User: How does this nanobody sit on its target, the PTS lactose/cellobiose transporter subunit IIA from Coriobacteriales?

Target: MTQNEAQAISLEIIANAGDAFSNFYQAIHSAREGNFNEADRLVEEGKKALNEAHNAQTRMLTEEAQGKDVPVGIIVAHSQDHLMSAILFECVAKEFILLYREKFQTAENQVVSKEVTS

Starting nanobody: QVQLQESGGGLVQAGGSLRLSCAASGNTDSIESMGWYRQAPGKEREFVAGILDEITGYADSVKGRFTISRDNAKNTVYLQMNSLKPEDTAVYYCAANDGLTGMNYWGQGTQVTVSS

The predicted pose of the binder on its target:
């Protein structure tokens, strides 16, 4: 693998991880407002971007597993922290969405209970 | 919080050149990397070129023909596109990544059309 190839893959990872992160961030925001269909759509877009970042990383891992040199510089290492951050944030975003769903479901249950007892 | 504005797109004959610009404004102090993507009709958006400090990277399809550069004083990234081919016809998007938050920002896109 050439240095340009490793640098291009690293920049691609950063960009796709950033896109995933941005989608997960907006998904939490949508869920906080009760817009769960939009939140779910944004999670799916983020997962798509994350898959692209993972596919790019796999190209480097495959070359290394075949015993080929993979140039390792600071940009390669930096791309990994962006990827890991986006992976972790997906998990966090899904937990926040569940929490907001429960919050809105509890509010709906209180309204339904009030109507039934009146 | 960060706005990106592309410019420099247009119609050009095959073999010609164009220079795209992308100006970043707003809270740009933590913008770490910038890059160019493109999307042709009926295709997925694809990476073209990226820059982080002095480090550059290019998709194989444009290497040797396109050059990315950055003017930090103006928060502007450029894409010099030489030896253009009809296959380069696409909407070109600028992207920026915030190094503190990890978030991406996208421009609205600029059309590049290469006629045979």
């Amino acid at each position: 693998m050439t240095q340009n190839e490793a640098q291009a893959i690293s920049l691609e990872i950063i960009a796709n991880a950033g896109d995933a992160f941005s989608n997960f961030y907006q998904a939490i925001h949508s869920a906080r407002e009760g817009n769960f269909n939009e939140a779910d759509r944004l999670v799916e877009e983020g997962k798509k971007a994350l898959n692209e970042a993972h596919n790019a990383q796999t190209r480097m891992l495959t070359e290394e597993a075949q015993g080929k040199d993979v140039p390792v510089g600071i940009i390669v290492a930096h791309s990994q922290d962006h990827l890991m951050s986006a992976i972790l944030f997906e998990c966090v975003a899904k937990e926040f969405i569940l929490l907001y769903r429960e919050k809105f479901q509890t509010a709906e249950n209180q309204v339904v209970s009030k109507e039934v007892t009146s | 919080q960060v706005q990106l504005q592309e410019s420099g797109g247009g119609l050009v004959q095959a073999g010609g050149s164009l220079r795209l610009s992308c100006a970043a404004s707003g809270n740009t102090d933590s913008i770490e990397s910038m890059g160019w993507y493109r999307q042709a009709p009926g295709k997925e958006r694809e990476f073209v070129a990226g820059i982080l400090d002095e480090i550059t990277g290019y998709a194989d399809s444009v290497k040797g023909r396109f050059t990315i550069s950055r003017d930090n004083a103006k928060n502007t990234v450029y894409l010099q596109m030489n030896s253009l081919k009809p296959e380069d016809t696409a909407v070109y998007y600028c992207a920026a990544n915030d190094g503190l938050t990890g978030m991406n920002y996208w421009g609205q896109g600029t059309q590049v059309t290469v006629s045979s």

Reply: It lies against a helical surface. Numbering each chain sequentially, binder E32 in CDR1 hydrogen-bonds to target H78 and H82, CDR2 covers target I75, and CDR3 reaches target F21, S22 and Y25. Framework F47 rests on target L11, while binder R45 and W106 engage target D19. All structures and effects here are predictions, with no binding measurements behind them.

User: What happens in the first trial, with binder mutations I55->F, G57->H and T101->L?

Reply: Predicted affinity falls sharply. I55 lay against target Q7 and I75, while G57 grazed L11 and T101 grazed F21. The variant has no reliable placement, so crowding is only a guess.

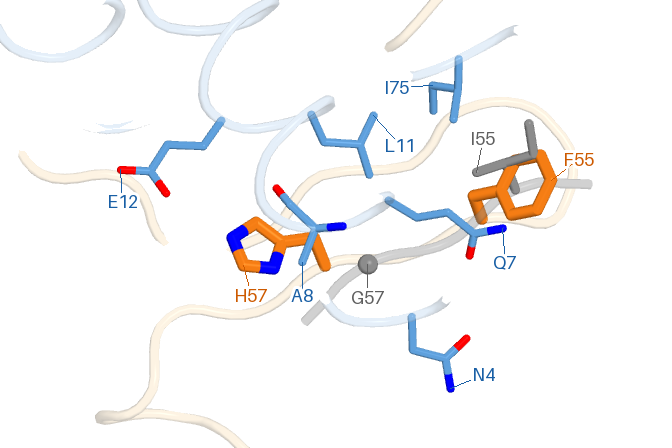
G57->H and I55->F near target Q7, L11 and I75, with old side chains gray, new ones orange and target residues blue. Here and below, any dashes link polar atoms that lie close in one sampled model; the text counts only contacts that most of the models share.

User: And E32->D with S33->Y in CDR1?

Reply: The pair is predicted to be very damaging, and the binder cannot be docked with confidence. Shortening E32 may loosen its hold on the target histidines, or tyrosine may not fit beside target I14.

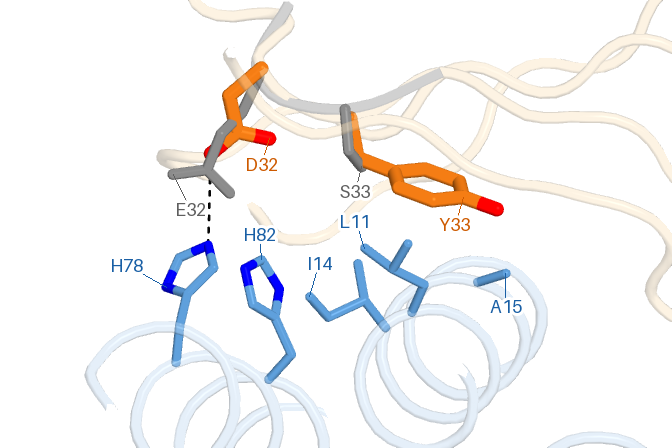
S33->Y and E32->D near target I14, H78 and H82.

User: What about E32->Y, S33->F and E54->D?

Reply: This variant is predicted to bind more weakly. F33 reaches target L11, I14 and A15, but Y32 loses the histidine hydrogen bonds and binder F47 slips off L11. Position 54 makes no lasting contact either way.

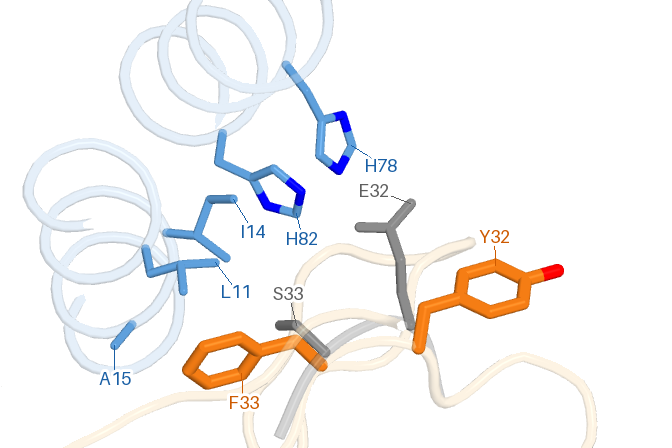
S33->F and E32->Y near target L11, I14, H78 and H82.

User: How do L52->I in CDR2 and G102->R in CDR3 fare?

Reply: They are predicted to be tolerated. I52 adds target L11, and R102 lies against target F21 and H82 and forms a salt bridge with D81. Losses elsewhere, including binder T56's backbone bond to target Q7, may offset this.

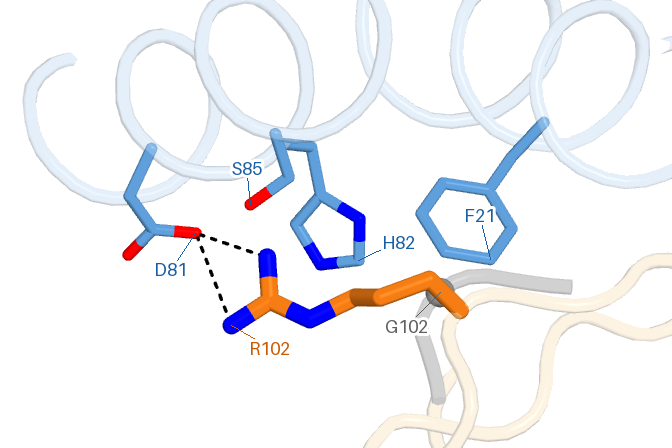
G102->R near target F21, D81 and H82.

User: And I55->T alone?

Reply: The predicted effect is negative. Threonine still touches target Q7 and I75, but the neighboring T56 bond disappears. A smaller, polar side chain probably covers I75 less well.

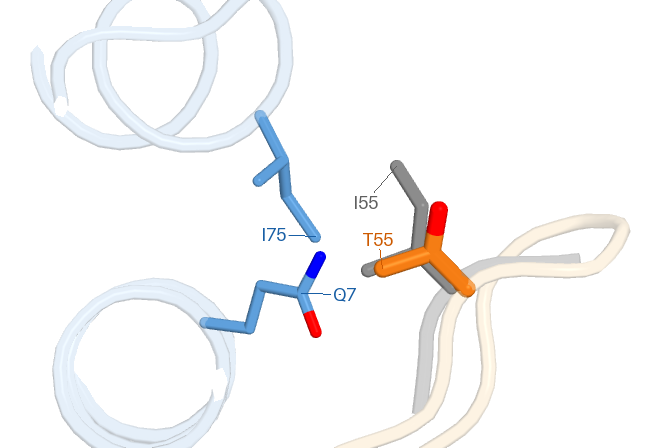
I55->T near target Q7 and I75.

User: What does E32->Y do by itself?

Reply: Predicted affinity falls. The ring leans on target H78 without reproducing glutamate's hydrogen bonds, and binder F47 and L52 lose some packing.

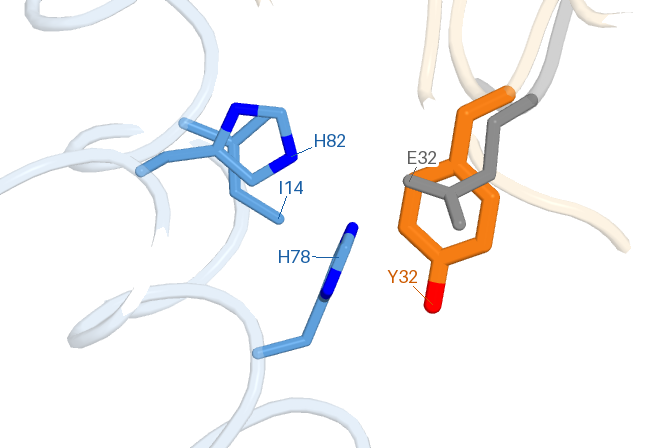
E32->Y near target H78 and H82.

User: And E32->L?

Reply: Leucine is also predicted to bind more weakly. It touches target I14, H78 and H82 but cannot hydrogen-bond, suggesting that the histidines prefer a carboxylate. The starting sequence remains the best design so far.

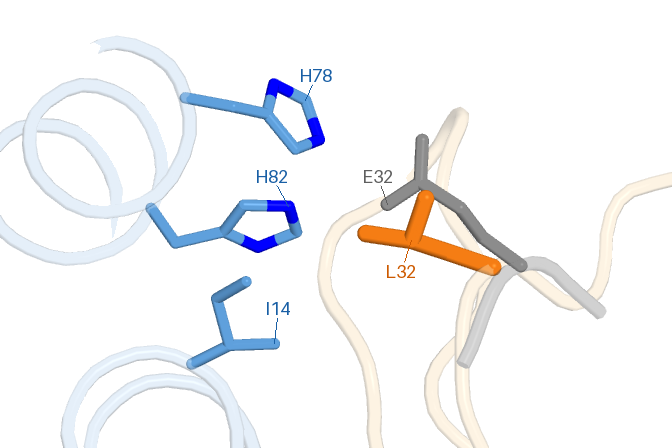
E32->L near target I14, H78 and H82.

User: What about G102->W?

Reply: Predicted affinity rises, making this the best design so far. Glycine scarcely reached the target, whereas tryptophan settles against F21, D81, H82 and S85. Covering that surface apparently outweighs binder N104's lost bond to the target A15 backbone.

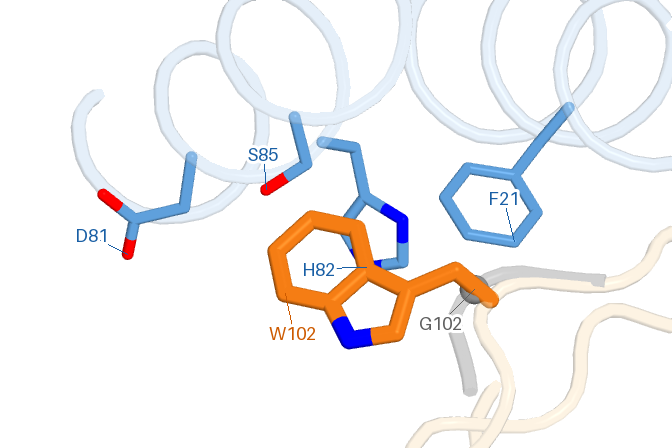
G102->W near target F21, D81, H82 and S85.

User: With W102 in place, what does S33->N do?

Reply: The predicted effect is neutral, and it is not kept. Like serine, asparagine only brushes target L11 and I14, although binder E32 recovers a bond to target H82 that the W102 design lacks.

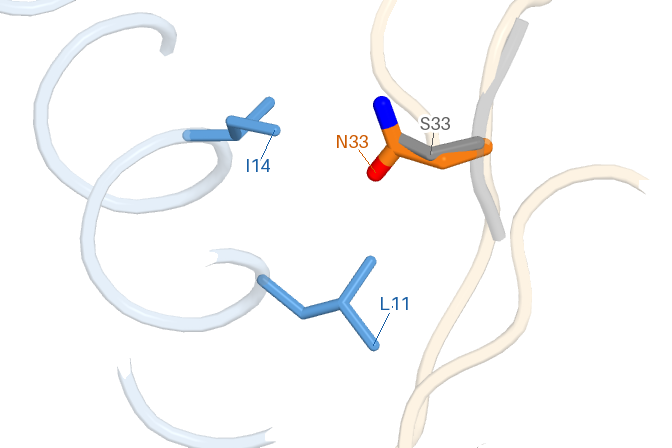
S33->N near target L11 and I14.

User: And L52->I, L100->S and W102->G?

Reply: Together they are predicted to be damaging. I52 again adds target L11, and position 100 stays clear of the target. Losing tryptophan's packing is the likeliest cause, given the earlier single mutation.

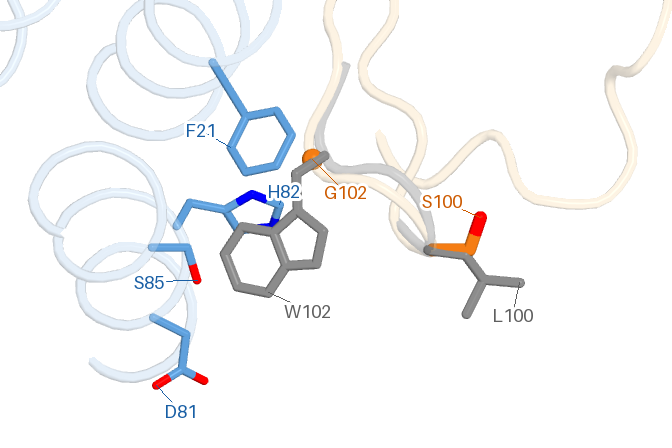
W102->G and L100->S, with target F21, D81, H82 and S85.

User: How about E32->D, M103->L and N104->T?

Reply: Predicted affinity holds about level, so they are not adopted. D32 nearly loses target H78, L103 keeps methionine's contacts with F21, S22 and Y25, and T104 adds hydrogen bonds to the target backbone at A15, G18 and D19. Gains and losses may cancel.

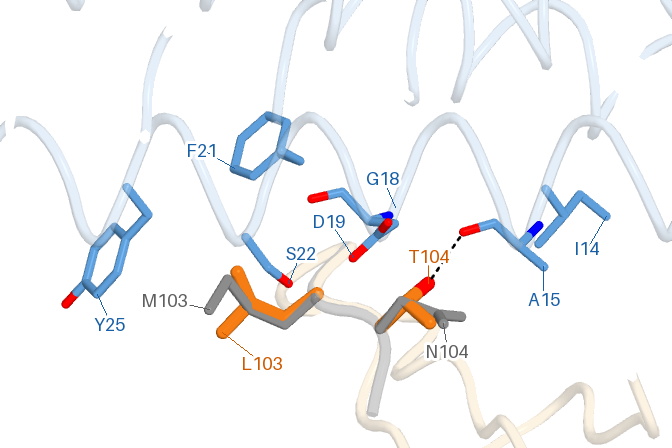
N104->T and M103->L near target G18, D19, F21 and Y25.

User: What comes of S33->N with N104->S?

Reply: The predicted effect is negative. N33 only skims target I14, and S104 trades asparagine's packing for bonds to the target backbone at G18 and D19. Binder T56 and Y58 lose their backbone bonds to target Q7 and N4, which may contribute.

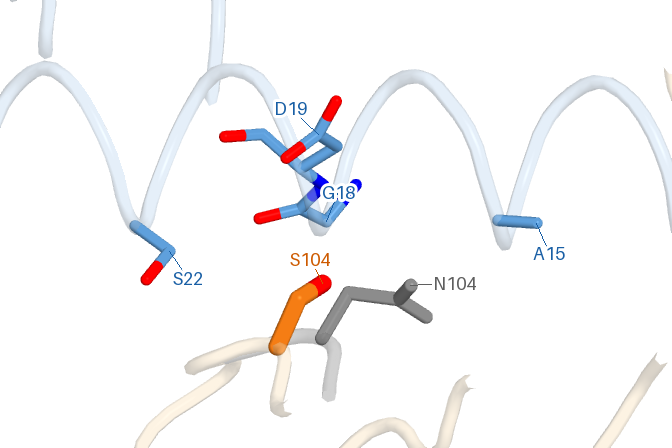
N104->S near target G18, D19 and S22.

User: And S33->F, Y58->G and D98->S?

Reply: Predicted affinity falls. F33 again meets target L11, I14 and A15, but G58 lacks the bond to N4, and S98 loses a faint contact with H82. No single mutation can be blamed.

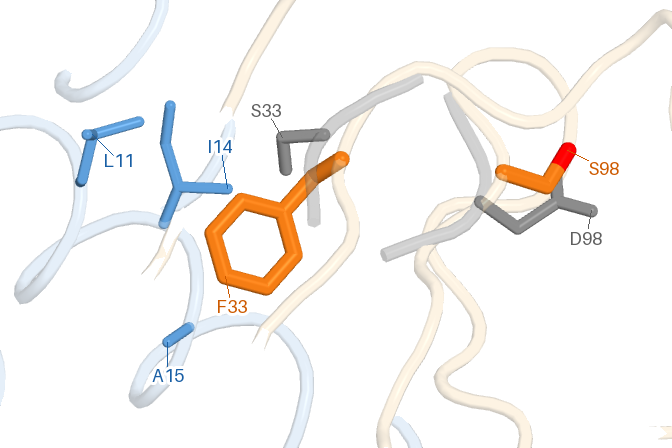
S33->F and D98->S, with target L11, I14 and A15.

User: What about M103->R with N104->S?

Reply: The pair is predicted to be advantageous and joins W102 in the best design so far. R103 keeps methionine's contacts, probably through its long aliphatic stem. S104 hydrogen-bonds to target A15, G18 and S22. Since S104 also appears in a weaker predicted variant, its value may depend on its neighbors.

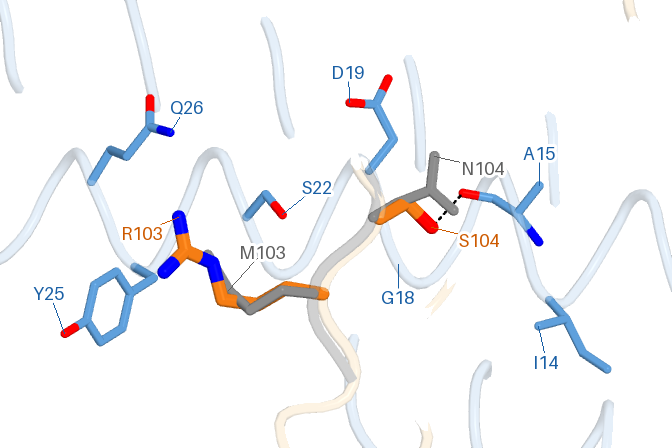
N104->S and M103->R near target A15, G18, S22 and Y25.

User: On that background, what do S33->N, Y58->V and T101->D do?

Reply: This variant is predicted to bind more tightly and becomes the best design so far. N33 now sits against target I14, V58 gives up the N4 bond, and D101 grazes Y25 instead of F21. Binder E32 bonds to target H82, and binder Y37 to target N16. The benefit may come from this resettling, but the mutations' shares are unknown.

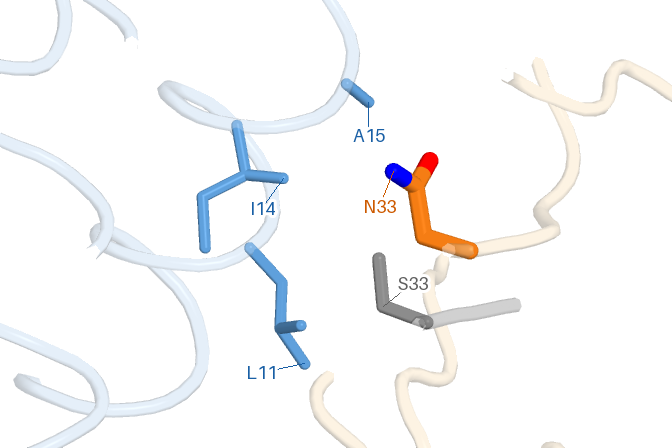
S33->N near target L11, I14 and A15.

User: And G57->V with N97->Y?

Reply: Predicted affinity falls steeply. V57 presses on target A8 and L11, and Y97 reaches H82 but loses asparagine's bond to the A15 backbone. Binder Y37 leaves target N16 and F47 leaves L11, so the extra bulk may disturb the fit.

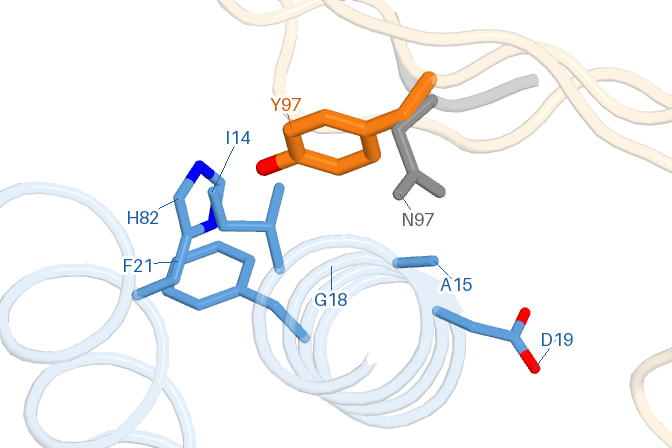
N97->Y near target A15, G18 and H82.

User: What does I55->F do alone?

Reply: It is predicted to be tolerated, with no clear gain, and is not kept. Phenylalanine retains target Q7 and I75 and adds L11. This points to G57->H or T101->L in the first trial, although the background differs.

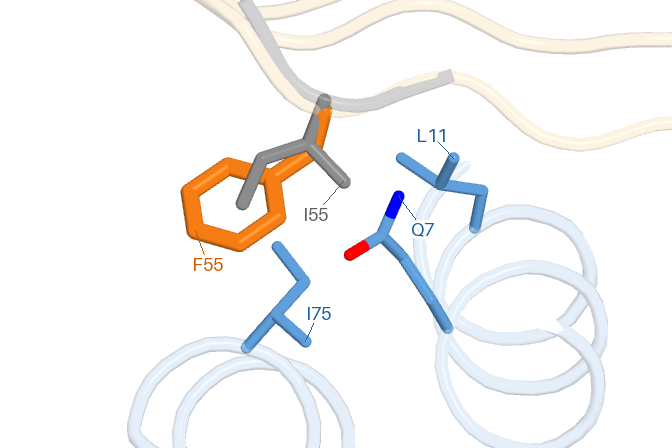
I55->F near target Q7, L11 and I75.

User: Which design is best overall, and what does this target want?

Reply: The best carries S33->N, Y58->V, T101->D, G102->W, M103->R and N104->S. It is predicted to bind far more tightly than the start, with a confidently modelled interface.

Final nanobody: QVQLQESGGGLVQAGGSLRLSCAASGNTDSIENMGWYRQAPGKEREFVAGILDEITGVADSVKGRFTISRDNAKNTVYLQMNSLKPEDTAVYYCAANDGLDWRSYWGQGTQVTVSS

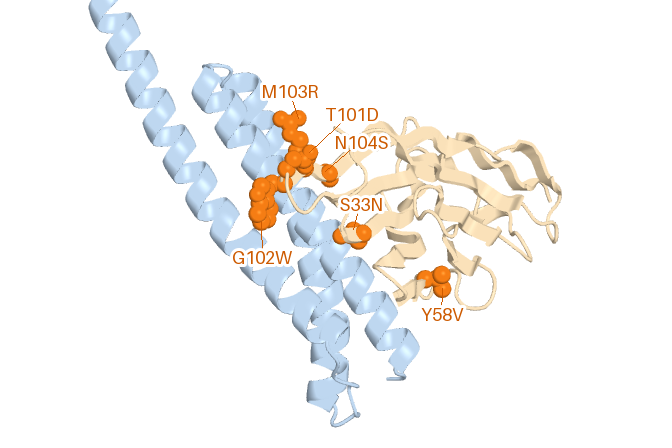
The whole final complex, with the target pale blue, the binder pale orange and the changed side chains as orange spheres.

The predictions favor a large aromatic at binder position 102, which in the final model covers target F21 and Y25. They favor glutamate at 32 for target H78 and H82, and hydrophobic side chains at 52 and 55 around target I75. A small polar residue suits 33, and serine at 104, alongside R103, bonds to target D19 and S22. Binder N97 holds the target A15 backbone. The framework, left unmutated, also contributes: F47 lies on target L11 and A15, Y37 bonds to N16, R45 and W106 engage D19, and K63 pairs with E5.

The predictions disfavor tyrosine or leucine at 32, threonine at 55 and glycine at 102. Aromatics at 33 and added bulk at 57 or 97 also look risky, though these appear only alongside other mutations.